# Fitting a nanobody to a HicA toxin

The surface this nanobody covers on its target, a bacterial HicA-family addiction module toxin, runs from a strand edge across loops to neighboring helices. It offers exposed backbone, a tryptophan and many charged side chains.

Target sequence: MKLPRDVSGRDLVKALCRDWGYRQVHQVGSHIILQTDTPQSHRISIPDHSRLRLGTFSAILRAVAQAKRVSKDDLLRSL

Starting nanobody: EVQLVESGGGVVQPGGSLRLSCAASGFTLDRGISYWYRQAAGIERELIASITHTGTTRYADSVKGRFTISRDNSENTMYLQMNSLRAEDTGLYYCVKDRPVYGISSESTAVWGQGTLVTVSS

A model of the two together, with the target as the first chain:
């Protein structure tokens, strides 16, 4: 499996905000809500868990890769 | 203070070439995504090219095979090489970079250049 198994929600939020043009706009319960406007508006919810479930992590990467028109490998190198 | 400054625009005949430059100051281009957009008069802006820090590039179909985006981290500058220019390539060309925004914010992450004008005419 190429995906790391020990990524926290906060680690993912930090990387998306640092490198991928997302900003935190809310937190709703245990979910952190991020927004980007480039290249198009996209909003995504990240569970604030100490260890993201692999399926959730993979789905988030896929959604971000589509929204940013980049590869999942590019995103993984930022983590 | 963060800033992007484009240069290299001008007037060129159809079939000609231009190289645009985008110099960054106050932040670096070595992480995340860098973009080129263009805008013809009276039309919405079009994303035409992007490059990631690992060198992955993407192009709009309208420019694919004619334009090449690149980045020189040591000069903190990105480039757009435009070949086989057509009249429909006329417009204002912007470079764009996302920057980190910390904490809860409504502020956009994007830094935009002022634009450089490209005119393709006989």
């Amino acid at each position: 499996m190429k995906l790391p198994r020990d990524v926290s929600g906060r680690d993912l939020v930090k990387a998306l905000c640092r490198d991928w043009g997302y900003r935190q706009v809310h937190q709703v319960g245990s979910h952190i809500i991020l927004q980007t406007d480039t290249p198009q508006s996209h909003r995504i919810s990240i569970p604030d868990h100490s260890r993201l479930r692999l399926g959730t992590f993979s789905a988030i990467l896929r959604a971000v890769a589509q929204a940013k028109r980049v590869s999942k490998d590019d995103l993984l190198r930022s983590l | 203070e963060v800033q992007l400054v484009e240069s290299g625009g001008g007037v060129v005949q159809p079939g000609g070439s231009l190289r645009l430059s985008c110099a960054a100051s106050g932040f670096t281009l070595d992480r995340g995504i860098s973009y080129w957009y263009r805008q013809a008069a009276g039309i919405e802006r079009e994303l035409i090219a992007s490059i990631t820090h690992t060198g992955t590039t993407r192009y709009a179909d309208s420019v694919k095979g004619r334009f090449t985006i690149s980045r020189d981290n040591s000069e903190n500058t990105m480039y757009l090489q435009m070949n086989s220019l057509r009249a429909e390539d006329t417009g204002l060309y912007y470079c764009v970079k996302d920057r980190p925004v910390y904490g809860i914010s409504s502020e956009s992450t994007a830094v935009w250049g002022q634009g450089t004008l490209v005119t393709v005419s006989s």

All structures and binding effects here are model predictions, not experimental findings.

Numbering is sequential along each chain, rather than by an antibody scheme, and residues belong to the nanobody unless marked as the target's. Initially, the CDR1 loop meets target R18, D19 and W20, CDR2 reaches target R69 and D74, and CDR3 follows target R23 to V25. Each variant is made from the best design so far, the incumbent, and compared with it.

## P100E/E107Q

Problem: What happens when P100E/E107Q moves a negative charge along CDR3?

Solution: Computed binding holds steady, and the incumbent stays. E100 keeps proline's contact with target R18 and also reaches target C17. Position 107 goes from grazing target R23 to hydrogen bonding with it through the backbone, without evident benefit.

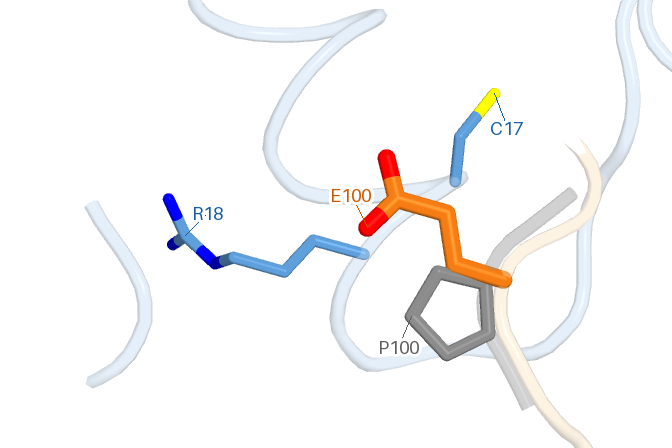
P100E beside target C17 and R18, with the old side chain gray, the new one orange and target residues blue. In every panel, a dashed line is a polar contact in that particular model; the text goes by what most predictions agree on, which may be fewer bonds.

## S105T/S108I

Problem: How does CDR3 take the branched side chains of S105T/S108I?

Solution: The pair is computed to be unfavorable. S105's backbone hydrogen bonds to target R23 and Q24 disappear, as do S108's faint contacts, and T109 loses its bond to target G21. Added bulk may pull the loop off the strand, though either change could be responsible.

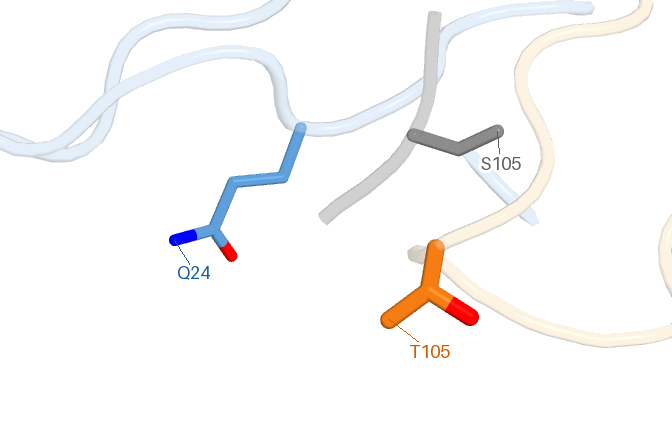
S105T near target Q24.

## G32K

Problem: What does G32K do by giving a CDR1 glycine a long side chain?

Solution: Computed binding goes down. Lysine, like glycine, only brushes target D19, while I33 loses contact with target K68 and P100 with target R18. Glycine's flexibility may help the nanobody settle.

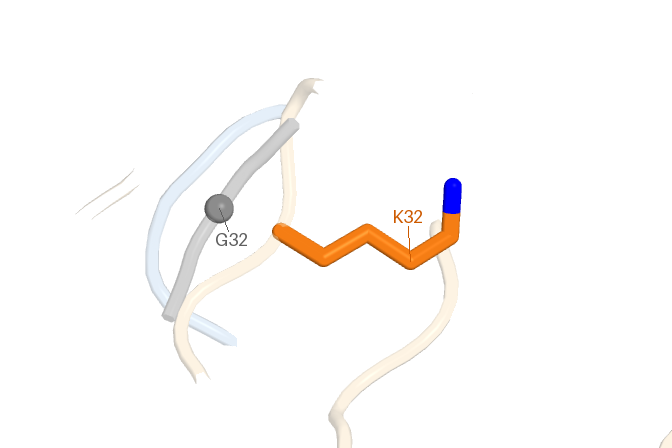
G32K, with the old binder laid onto the new pose.

## I33R/S108R

Problem: How do arginines in CDR1 and CDR3, I33R/S108R, fare?

Solution: Computed binding falls sharply, and the variant cannot be placed reliably. In the incumbent, I33 rests against target W20 and K68, while S108 is peripheral. Burying a charge beside tryptophan is a plausible cost, but neither change is isolated.

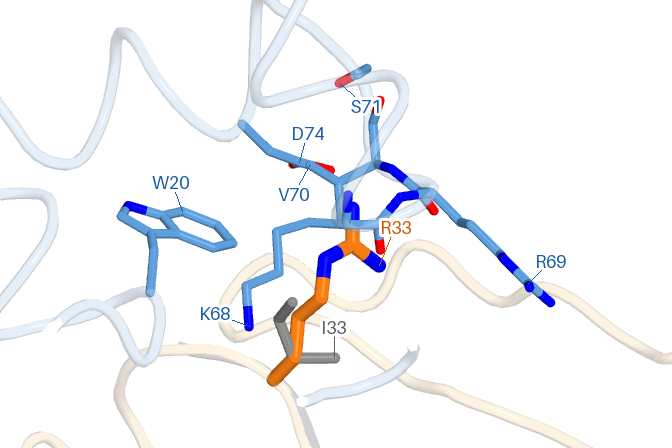
I33R laid onto the earlier design's pose, near target W20, K68 and V70.

## R31Y/H53D

Problem: What follows from R31Y/H53D, in CDR1 and CDR2?

Solution: This variant is computed to be unfavorable. Tyrosine cannot replace R31's salt bridge to target D19, and aspartate gives up H53's contact with target W20. Both make the nanobody more negative near acidic target residues, which probably hurts.

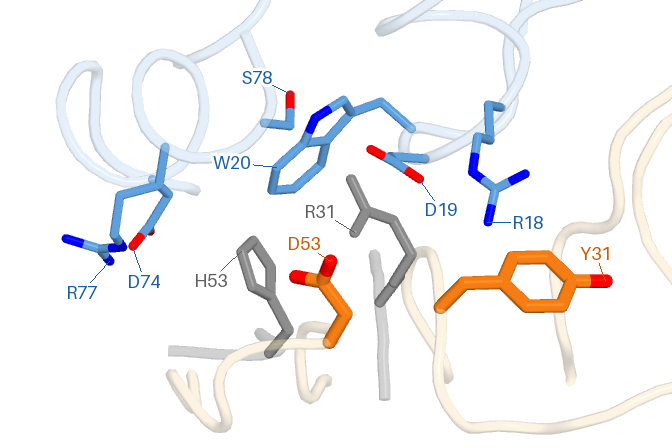
R31Y/H53D around target R18, D19, W20 and D74.

## S106R

Problem: Does a positive charge from S106R matter in CDR3?

Solution: Computed binding is essentially unchanged, so the starting design remains the incumbent. Both serine and arginine merely skim target R23, suggesting that this side chain contributes little.

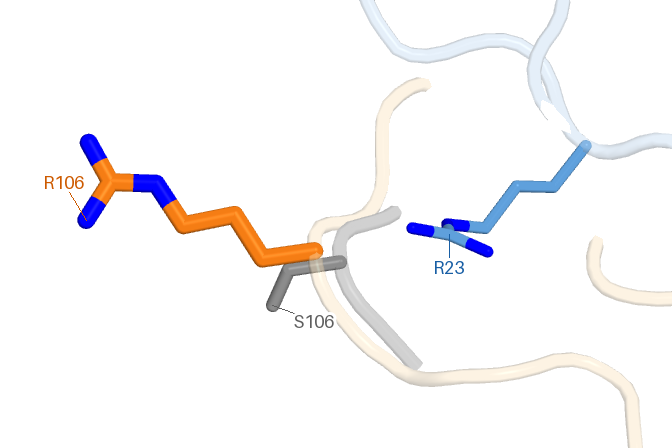
S106R next to target R23.

## H53I/T56S

Problem: How does CDR2 respond to H53I/T56S?

Solution: Computed binding goes up, making this the incumbent. Isoleucine keeps histidine's contact with target W20 and, along with T54, packs against target D74. The smaller S56 loses threonine's hydrogen bond to that aspartate. Closer packing may compensate, but neither change can take sole credit.

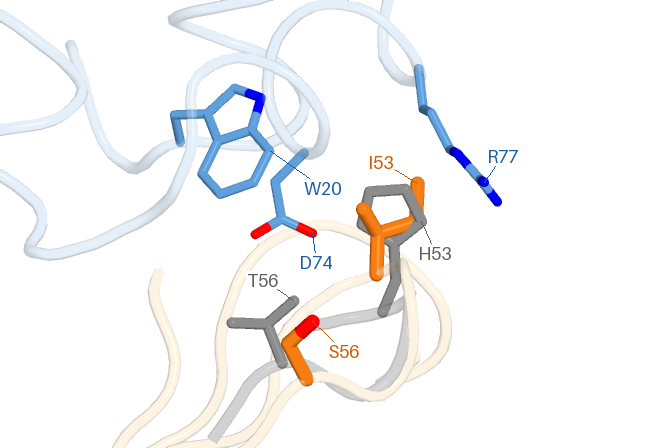
H53I/T56S with target W20, D74 and R77.

## R58Y

Problem: What does an aromatic ring, R58Y, do in CDR2?

Solution: The change is computed to be neutral and is not kept. Like arginine, tyrosine lies against target R69 and hydrogen bonds to it. Y35 and Y37 gain hydrogen bonds while I53 loses contact with target D74, apparently an even trade.

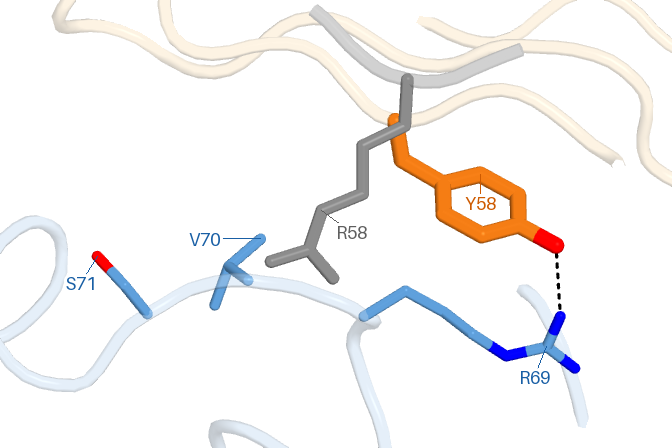
R58Y beside target R69, V70 and S71.

## I33M

Problem: What comes of a longer, unbranched hydrophobic side chain in CDR1, I33M?

Solution: Computed binding stays level, and the incumbent stands. Methionine retains the contact with target W20 and extends to target V70. Meanwhile, T52 exchanges its hydrogen bond to target D74 for contact with target W20, perhaps offsetting the gain.

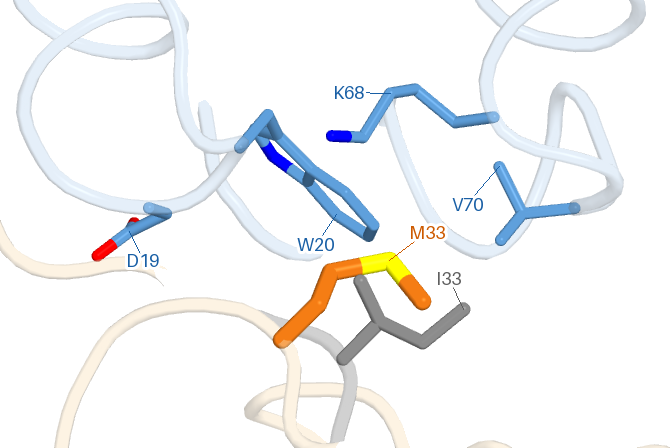
I33M among target D19, W20, K68 and V70.

## I33M/D98E

Problem: And if that methionine accompanies a longer CDR3 acid, as I33M/D98E?

Solution: The pair is computed to be favorable, and both changes carry forward. M33 again spans target W20 and V70. E98 preserves aspartate's salt bridge to target K68 and hydrogen bond to target T38, and now also packs against that threonine. G32 gains a backbone hydrogen bond with target D19. Since I33M alone is neutral, glutamate's reach probably matters, by itself or together with methionine.

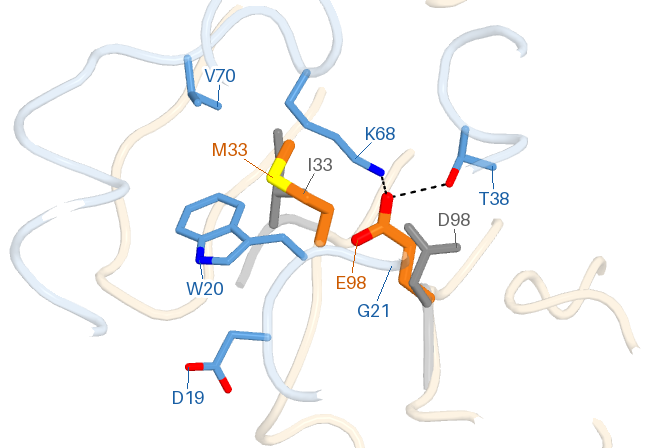
I33M/D98E with target W20, T38, K68 and V70.

## R31Q/T109D

Problem: What if R31Q/T109D removes a positive charge from CDR1 and adds a negative one to CDR3?

Solution: Computed binding drops steeply. Q31 still touches target R18 but loses the salt bridge to target D19. D109 gains a salt bridge to target R23, yet gives up threonine's hydrogen bond to the target G21 backbone and sits near target D37. The lost bonds and repulsion between acids likely outweigh the new pairing.

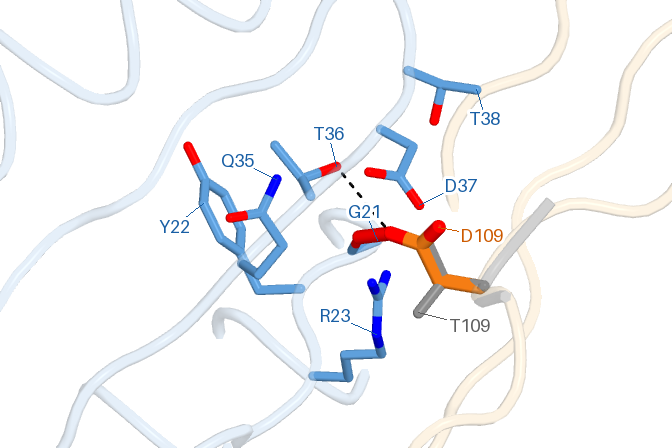
T109D near target G21, R23 and D37.

## R58G

Problem: What happens when R58G removes a CDR2 side chain altogether?

Solution: Computed binding hardly moves, and arginine stays. In this incumbent, R58 only grazes target R69 and V70, so there seems to be little to lose when glycine makes no lasting contact.

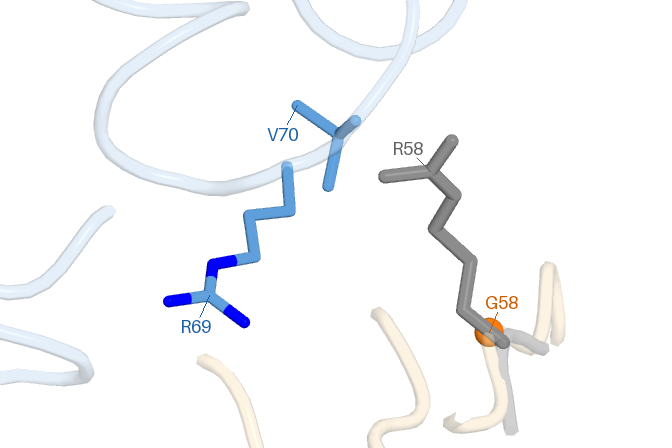
R58G beside target R69 and V70.

## T109S

Problem: Does trimming a methyl group from CDR3 with T109S make a difference?

Solution: It is computed to be neutral and is not adopted. Serine loses contact with target R23 but keeps the hydrogen bond to the target G21 backbone, while S108 gains one to target D37. The hydroxyl seems more important than the methyl.

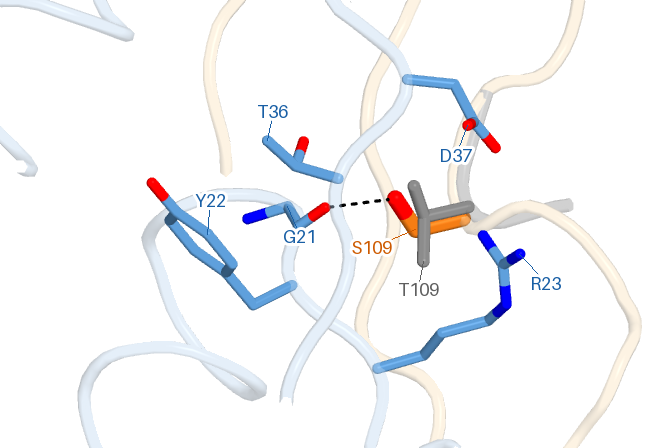
T109S with target G21, R23 and D37.

## I53H

Problem: How does returning histidine to CDR2, I53H, play out?

Solution: Computed binding rises, giving a new incumbent. Isoleucine by now rests only against target D19. Histidine keeps that contact, adds a hydrogen bond to it and packs against target W20, while Y35 gains a hydrogen bond to target K68. A polar ring seems suited to lying between an acid and an aromatic. The earlier H53I/T56S gain may therefore reflect S56, or the different surroundings at that stage.

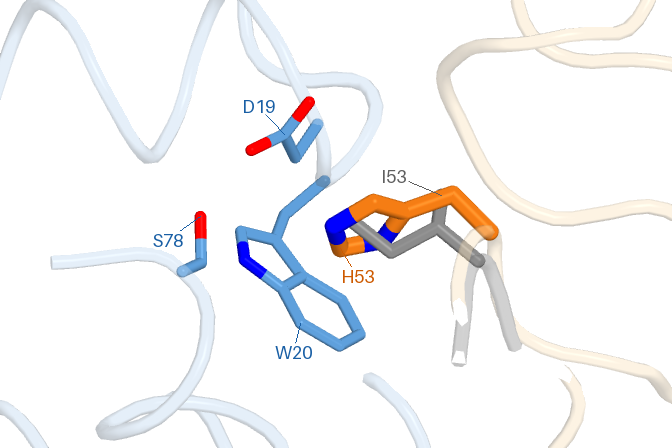
I53H beside target D19, W20 and S78.

## H53K/E98H

Problem: What does H53K/E98H do across CDR2 and CDR3?

Solution: It is computed to be strongly unfavorable, with no dependable binding arrangement. The changes remove H53's ring from target W20 and the E98 carboxylate that pairs with target K68. Either loss could matter, and there are no reliable new contacts to distinguish them.

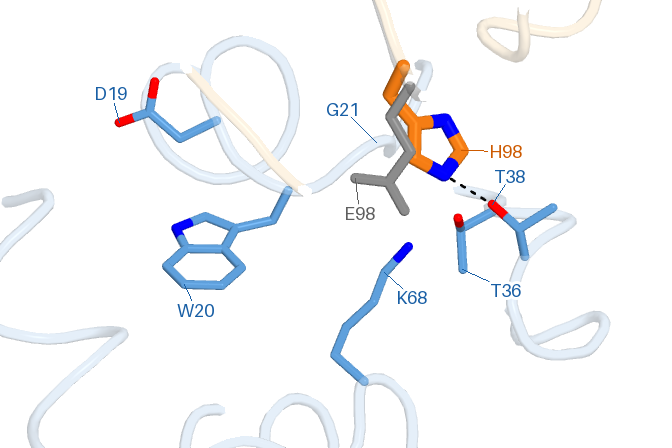
E98H with target G21, T38 and K68.

## Y35N/R58N

Problem: How do the shorter amides of Y35N/R58N fare in CDR1 and CDR2?

Solution: Computed binding goes down. N35 loses tyrosine's packing against target T38 and P39 and its hydrogen bond to target K68. R58, which in this incumbent forms a salt bridge with target D74, becomes an asparagine that just brushes target R69. Earlier tolerance at position 58 points toward Y35N as the cause, although that salt bridge leaves doubt.

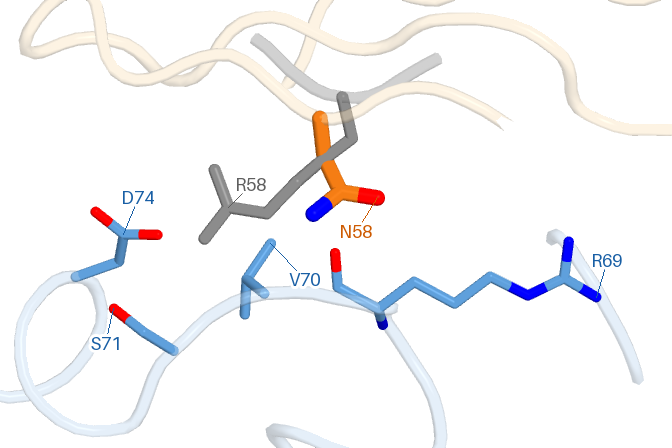
R58N near target R69, V70, S71 and D74.

## I33M/T56S/D98E

The best design overall carries I33M/T56S/D98E. Its predicted binding is far better than the starting nanobody's, and its interface is modelled with confidence.

Final sequence: EVQLVESGGGVVQPGGSLRLSCAASGFTLDRGMSYWYRQAAGIERELIASITHTGSTRYADSVKGRFTISRDNSENTMYLQMNSLRAEDTGLYYCVKERPVYGISSESTAVWGQGTLVTVSS

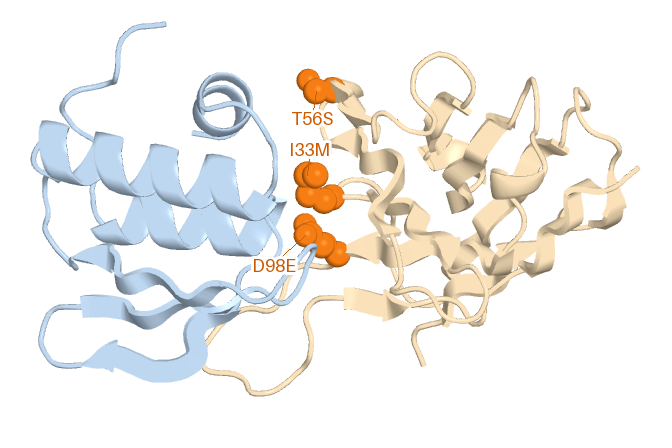
The final complex, with the target pale blue, the nanobody pale orange and the I33M/T56S/D98E side chains as orange spheres.

## What this target wants

Around target W20, the predictions favor a hydrophobic side chain at nanobody position 33 and histidine at 53, which also bonds to target D19. They favor an acid at 98 to engage target K68 and T38, preferably glutamate alongside M33. Paired changes suggest keeping R31 for target D19, Y35 for target T38 and P39, and a small hydroxyl side chain at 56 for target D74.

In CDR3, the predictions favor preserving S105's backbone bonds to the target strand and a hydroxyl at 109. Positions 58 and 106 appear more forgiving. Changes to avoid include lysine at 32 and combinations that add branched bulk at 105 and 108, place charges beside target W20, or remove the salt bridges to target D19 and K68.